The target is a DUF86 domain-containing protein from Planctomycetota.

Target sequence: MRRDPDRDDGAYLWDMLRHAEELVRIAGSRTIEDLKSDRIFRLAVERLIEIIGEASRSVGDETRRRHANIQWRAIEAQRHVLAHEYGDIDVHKIWRVVTTHVPELIEQLRPIVPDPPPDPLPEE

Starting minibinder sequence: NNIDLPALSDEEMERLAAELDAERLELIRAGAAGTLSEADFDRAQELYVRIMDILIYFDYRRDQR

This is the structural model for those sequences.
Amino acid sequence: MRRDPDRDDGAYLWDMLRHAEELVRIAGSRTIEDLKSDRIFRLAVERLIEIIGEASRSVGDETRRRHANIQWRAIEAQRHVLAHEYGDIDVHKIWRVVTTHVPELIEQLRPIVPDPPPDPLPEE
Amino acid sequence: NNIDLPALSDEEMERLAAELDAERLELIRAGAAGTLSEADFDRAQELYVRIMDILIYFDYRRDQR
């Protein structure tokens, strides 16, 4: 097992932050109507949410409990949105993630992610 | 507890979300001197999910008007 808890958690936290920042950047000045009508934008949002959720699942339990202000369970649950056809309520769920949860997550992650970033994760 | 969100007024949904958030923040504050207990951590995390379900439905219903 190639686990180094201090190194692995830091790298996963950095990965969450990096992809959260990219999600905010691609959302830009877009609106919920763009999420409904622009399939490529919607797919990019969904993929970034999935990547953030995958990284968050890898963060150790002790780290999660030390940073309980981060909404670990909600982040993991939101990664499941890709598997199903959307109703209107699911579009609002995704939009709330983009406009509220991800910006909040960025503010919660910045103070705990090392600077400079930890060693890169294994190749994609 | 299954709450019938369509039956609640906008004001009732806001009040419910605020009540759940107050409980959630109290759990986090009560654990501030150290790592939150597993049970209190789980409860706080679950409360957040419930609050978000309420707020998502609130936004959805306003969009329908």

Every structure and binding outcome here is computed, and none has been measured.

## Mutant 1

Problem: Up, down, or flat: predicted binding after the binder changes D42A + Q45M?

Solution: Down, sharply. In the binder's second helix, D42 forms a salt bridge with target R73, and Q45 hydrogen-bonds to the target backbone at A68, I70, W72 and R73. Alanine and methionine side chains can do neither, which may explain why the mutant finds no reliable pose. The starting design remains the incumbent, the best so far.

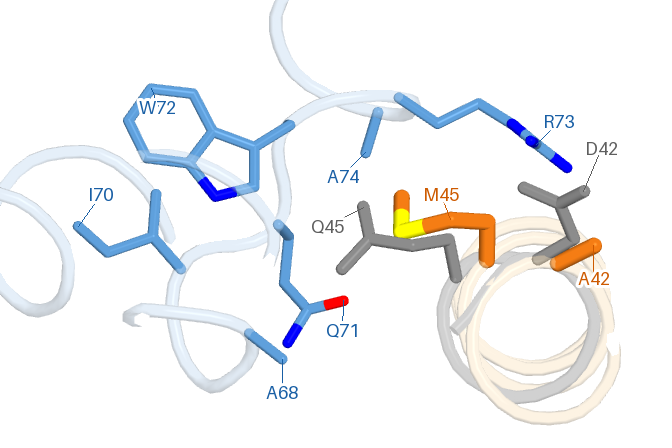
D42A + Q45M laid onto the earlier pose near target A68 and I70 to A74, with old side chains gray, new ones orange and target residues blue. Only one of the repeated predictions is pictured each time, with dashes for its possible hydrogen bonds; the text goes by what most predictions agree on, which may be fewer bonds.

## Mutant 2

Problem: Does Q45L + I56D leave predicted binding unchanged?

Solution: No, it falls steeply, with no dependable pose. Leucine cannot make the hydrogen bonds of binder Q45. Farther along helix 2, aspartate puts a charge where I56 lies against target I89, H92, K93 and R96. Both mutants so far remove Q45, casting suspicion on that loss without isolating it.

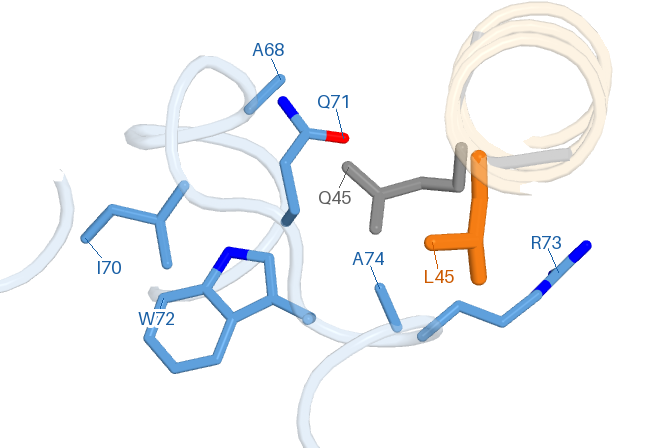
Q45L laid onto the earlier pose beside target A68 and I70 to A74.

## Mutant 3

Problem: Is M52F + I56F predicted to give the target a stronger partner than the incumbent?

Solution: No, a weaker one. Binder M52 rests against target R96 and H101, one helical turn from I56. Two rigid rings may be too bulky for this stretch, though the mutant's placement is too uncertain to show a clash.

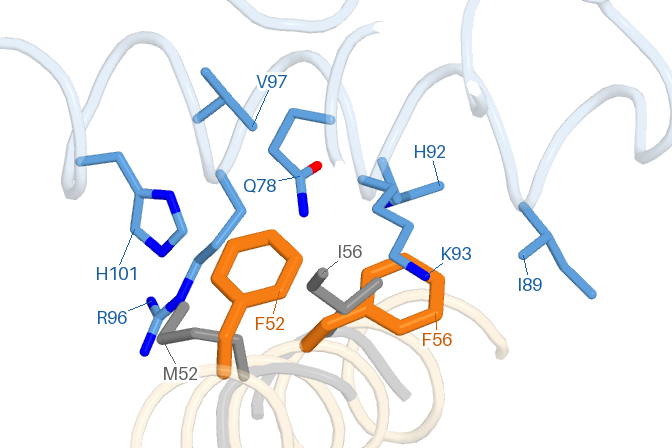
M52F + I56F near target I89, H92, K93, R96 and H101.

## Mutant 4

Problem: Does A44S + L55D strengthen predicted binding?

Solution: Yes, it does. Both positions lie in helix 2, at the edge of the interface. A44 has no steady contact, while S44 grazes target A68. D55, like the leucine before it, only brushes target R96, though its negative charge may suit that arginine. Binder M52 loses touch with target R96, and binder I56 with target I89, so the contacts do not readily explain the gain. Both changes enter the incumbent.

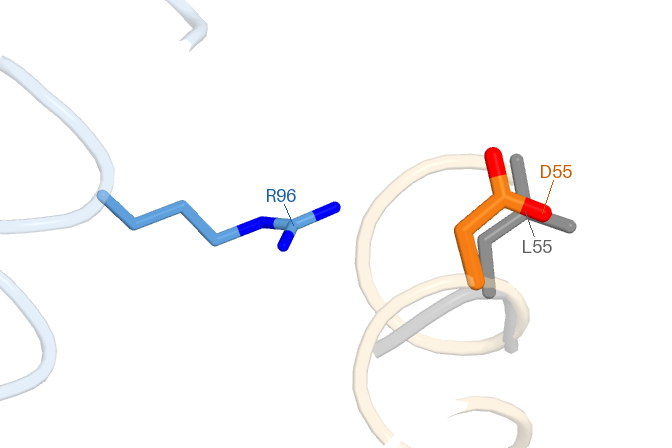
L55D beside target R96, with the old binder laid onto the new pose.

## Mutant 5

Problem: After I28Y + L36Y, is predicted binding up, down, or flat?

Solution: Far down. Binder I28, in helix 1, sits against target A68 and N69, while L36, in the loop between the helices, lightly touches target R65 and A68. Two tyrosines may crowd this shared patch, but no trustworthy pose emerges to confirm it.

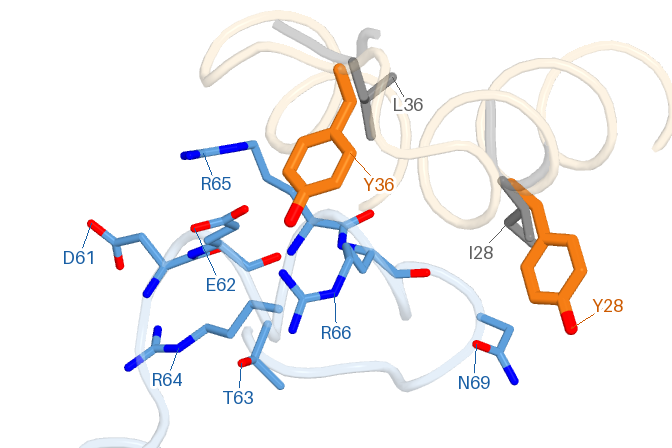
I28Y + L36Y laid onto the earlier pose near target R65, R66 and N69.

## Mutant 6

Problem: Is binding expected to stay the same with G31Y + M52S?

Solution: No, it goes down, and the pose becomes uncertain. Binder G31, in helix 1, just reaches target R65 and R66, possibly leaving little room for a ring. Serine at 52 offers less nonpolar surface than the methionine lying against target H101. Either could be responsible.

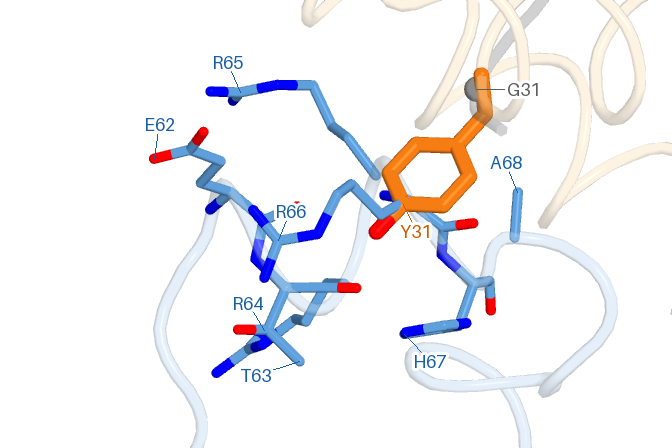
G31Y laid onto the earlier pose near target R65 and R66.

## Mutant 7

Problem: Would G31S + F41L make a stronger predicted partner than the incumbent?

Solution: No, a much weaker one, with no settled pose. Binder F41, in helix 2, nestles among target R64, R65, A68 and W72. Leucine stays hydrophobic but lacks the flat aromatic face that can suit arginine and tryptophan neighbours. Serine also adds a side chain at 31, near target R65 and R66, so the cause is ambiguous.

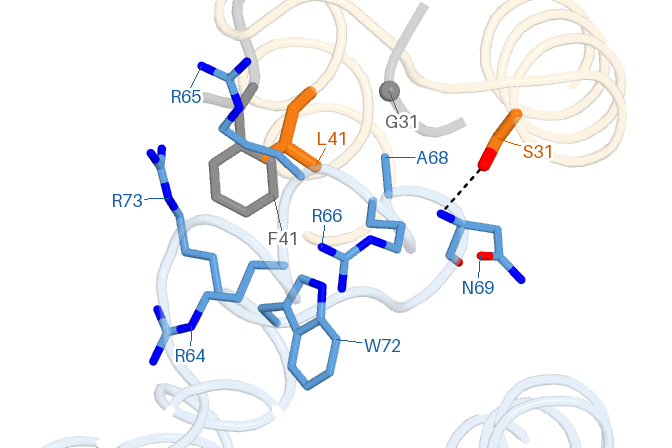
G31S + F41L near target R64, R65, R66, A68 and W72.

## Mutant 8

Problem: Does F41L + V49I tighten modelled binding to the target?

Solution: No, it becomes far weaker. Binder V49, in helix 2, only skims target A74, and isoleucine adds a single carbon. F41L has now accompanied two different changes, each time without a credible pose, suggesting that the ring at 41 matters.

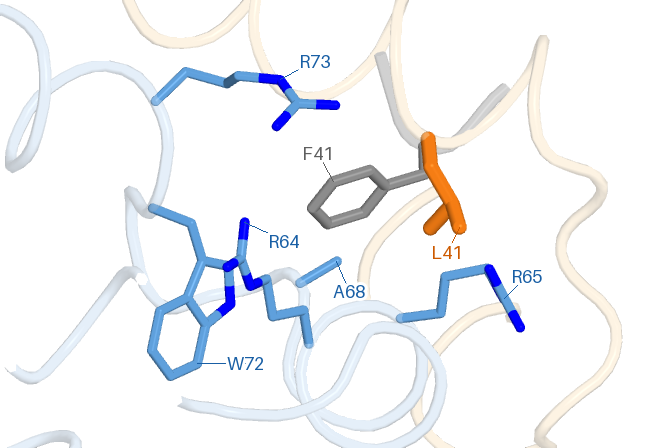
F41L laid onto the earlier pose among target R64, R65, A68 and W72.

## Mutant 9

Problem: Up, down, or flat: expected binding after I28E + F41W?

Solution: Down, by a wide margin. Tryptophan keeps position 41 aromatic but may be too large for the site by target R65 and W72. Glutamate brings a charge to where binder I28 meets target A68 and N69. Without a reliable pose, neither explanation can be favored.

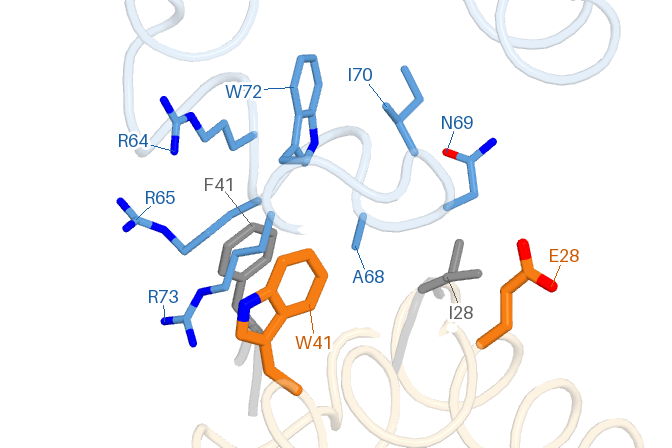
I28E + F41W near target R64, R65, A68, N69 and W72.

## Mutant 10

Problem: Does L25K + F41Y leave modelled binding where it is?

Solution: No, binding goes up. Binder Y41 keeps phenylalanine's contacts with target R64, R65, A68 and W72, consistent with a site that suits a single six-membered ring. Position 25, in helix 1, has no steady contact before or after. Binder T35 gains contact with target R66, while binder I28 eases away from target N69. Neither change can be credited alone, and both are carried forward.

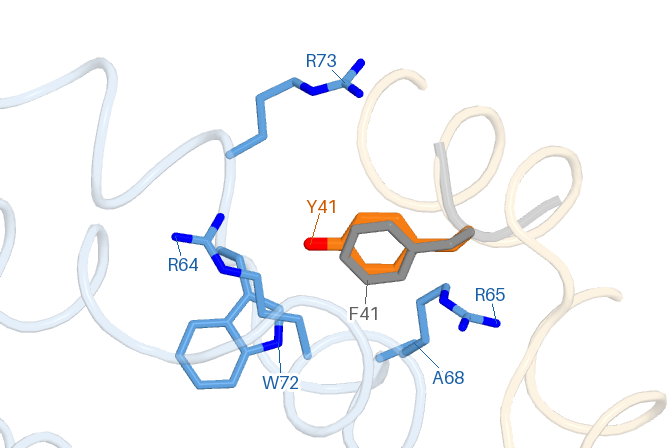
F41Y among target R64, R65, A68 and W72.

## Mutant 11

Problem: Is R24Q + I28A expected to give the target a stronger partner than the incumbent?

Solution: No, a far weaker one. In helix 1, R24 brushes target N69 and Q71, whereas Q24 brushes only target A68. Shrinking I28 leaves a faint touch on target N69 and none on A68. Binder T35 also loses target R66, binder Y48 loses target A74, and the backbone-to-backbone hydrogen bond between binder L36 and target R65 disappears. These peripheral side chains may help hold the loop in place.

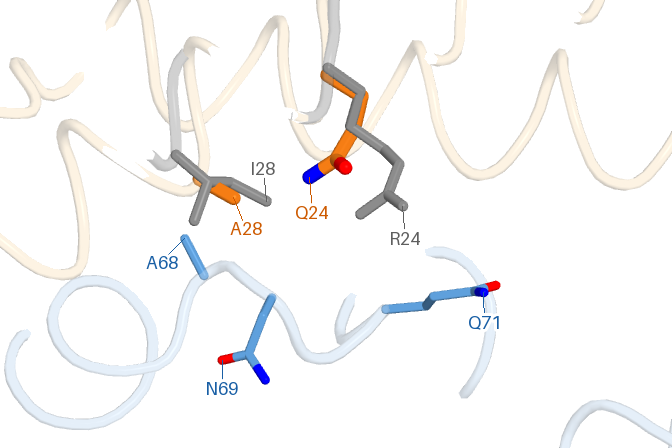
R24Q + I28A beside target A68, N69 and Q71.

## Mutant 12

Problem: Does L36Q + Y60H strengthen computed binding?

Solution: No, it weakens greatly, and the pose is unresolved. Binder L36 bonds to target R65 through its backbone, which glutamine could also do, though leucine may help seat the loop. Late in helix 2, binder Y60 covers target D88, I89 and H92, and the smaller, more polar histidine may do that less well.

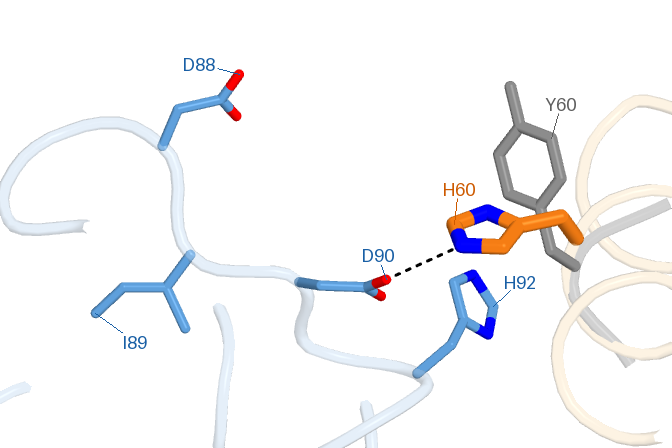
Y60H near target D88, I89 and H92.

## Mutant 13

Problem: With M52V + I56D, is predicted binding up, down, or flat?

Solution: Up, and by a lot. Binder V52 keeps methionine's contact with target H101 but lets go of A74. Where I56 touches target I89, H92 and K93, D56 instead forms a salt bridge with target R96 and a hydrogen bond with H101. Binder D59 gains a hydrogen bond to target H92, and binder Y48 trades its bond to target H101 for one to Q108.

An acid plausibly suits this basic patch. Yet I56D also appears in mutant 2, so any benefit seems to depend on context, perhaps on retaining Q45 or having valine at 52. The pair joins the incumbent.

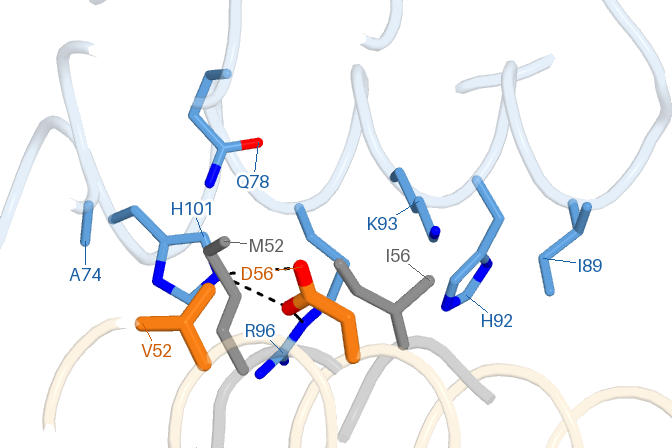
M52V + I56D near target A74, I89, H92, K93, R96 and H101.

## Mutant 14

Problem: Is predicted binding unaffected by T35N + D55L?

Solution: No, it drops heavily. Binder T35 leans on target R65 and R66, but N35 makes no steady contact, and neighbouring L36 loses its backbone bonds to target R65. Restoring leucine at 55 adds a backbone hydrogen bond to target R96 while removing a charge near it. The loosened loop and the missing acid could both contribute.

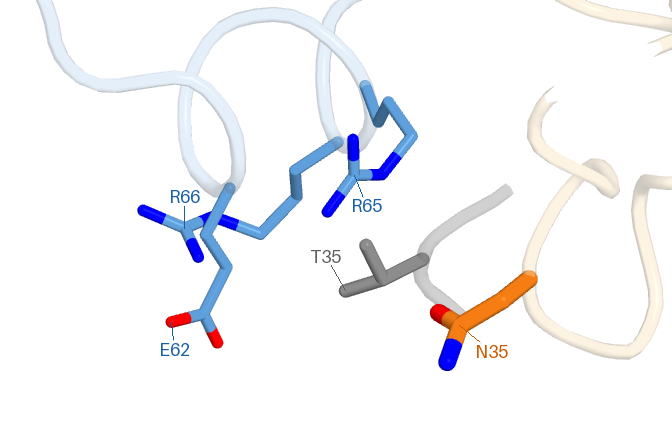
T35N beside target E62, R65 and R66.

## Mutant 15

Problem: Would D55L + Q64R offer the target a stronger predicted partner than the incumbent?

Solution: No, a considerably weaker one. Position 64, near the binder's C-terminus, has no steady contact as either residue. L55 again bonds to target R96 through its backbone, but binder D56 loses its hydrogen bond to target H101, and binder Y48 switches from target Q108 back to H101. Both changes make the binder less negative, which may suit this basic surface poorly.

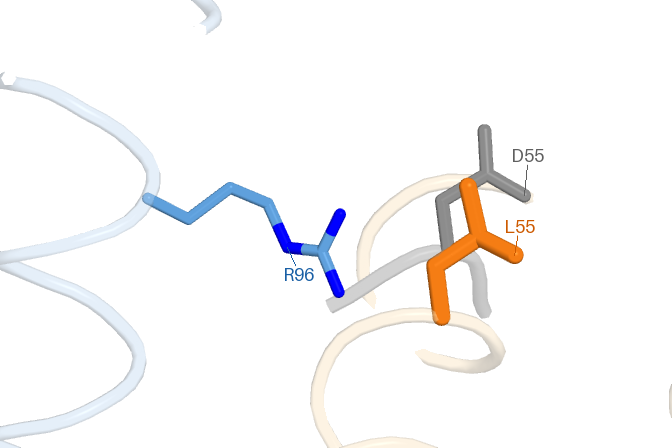
D55L beside target R96.

## Mutant 16

Problem: Does L36R + D59N improve predicted binding?

Solution: No, it gets much weaker, and no convincing pose remains. Arginine replaces the loop leucine that touches target A68, putting positive charge near target R65. In helix 2, asparagine might keep binder D59's hydrogen bond to target H92 but cannot keep its salt bridge with R96. Both changes plausibly worsen the charge match.

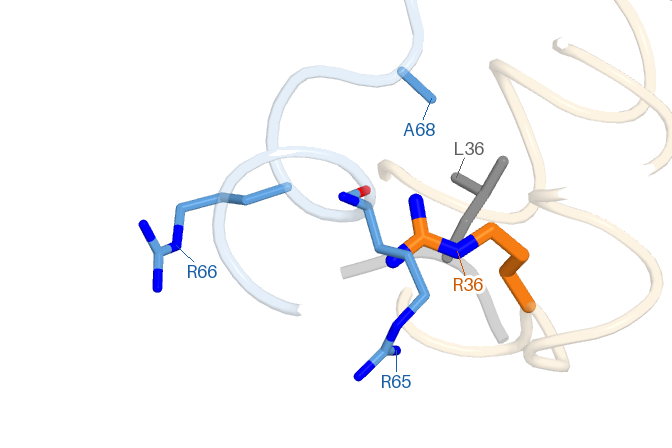
L36R laid onto the earlier pose near target R65, R66 and A68.

## Mutant 17

Problem: Up, down, or flat: computed binding after D40E + Q64R?

Solution: Steeply down. Neither helix 2 position contacts the target steadily, before or after. Binder L36 loses its backbone-to-backbone bond with target R65, but the contacts otherwise do little to explain so large a fall.

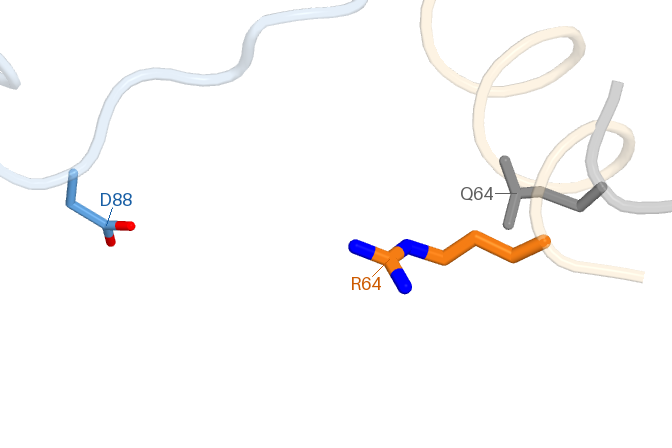
Q64R with target D88.

## Mutant 18

Problem: Does D21E + D55L leave expected binding unchanged?

Solution: No, it falls a long way. Position 21, in helix 1, has no steady contact either way, and L55 merely grazes target R96, as D55 does. Binder D56 no longer nestles against target H101. Every return to leucine at 55 fares badly, suggesting that aspartate helps despite its slight contact, although it is never changed alone.

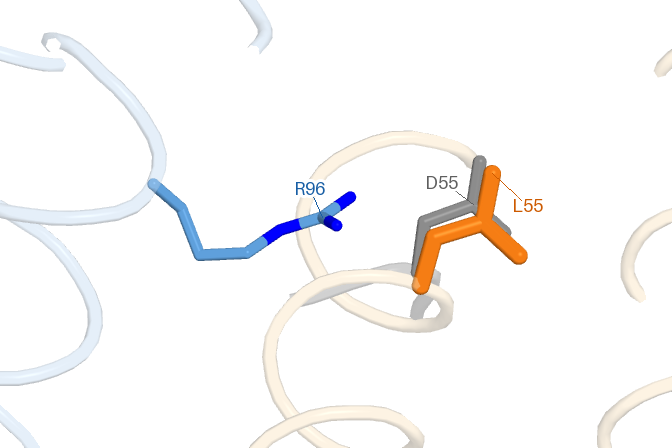
D55L next to target R96.

## What the target wants

The best design is mutant 13, which carries L25K + F41Y + A44S + M52V + L55D + I56D. It has a confidently modelled interface and is predicted to bind far better than the start.

Final sequence: NNIDLPALSDEEMERLAAELDAERKELIRAGAAGTLSEADYDRSQELYVRIVDIDDYFDYRRDQR

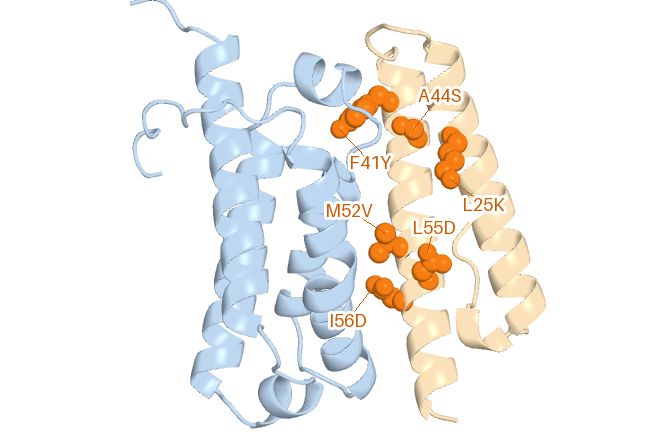
The final complex, with the target pale blue, the binder pale orange and side chains that differ from the start as orange spheres.

Because every mutant pairs two changes, preferences at single positions are inferences. Around target R64 to A74, the predictions favor tyrosine or phenylalanine at binder position 41, glutamine at 45 to bond with the target backbone, and aspartate at 42 to pair with target R73. They also favor keeping binder I28, T35 and L36, which meet the target between R65 and N69, and leaving G31 small.

Farther along helix 2, the predictions favor a compact nonpolar valine at 52 against target H101, together with aspartates at 55, 56 and 59 near target R96. Binder Y48 bonds to target Q108, and binder Y60 covers target D88, I89 and H92.

The predictions discourage replacing Q45 with a hydrophobic residue, putting leucine or tryptophan at 41, adding rings at 28, 31, 36, 52 or 56, disturbing the loop, and removing the acids near target R96.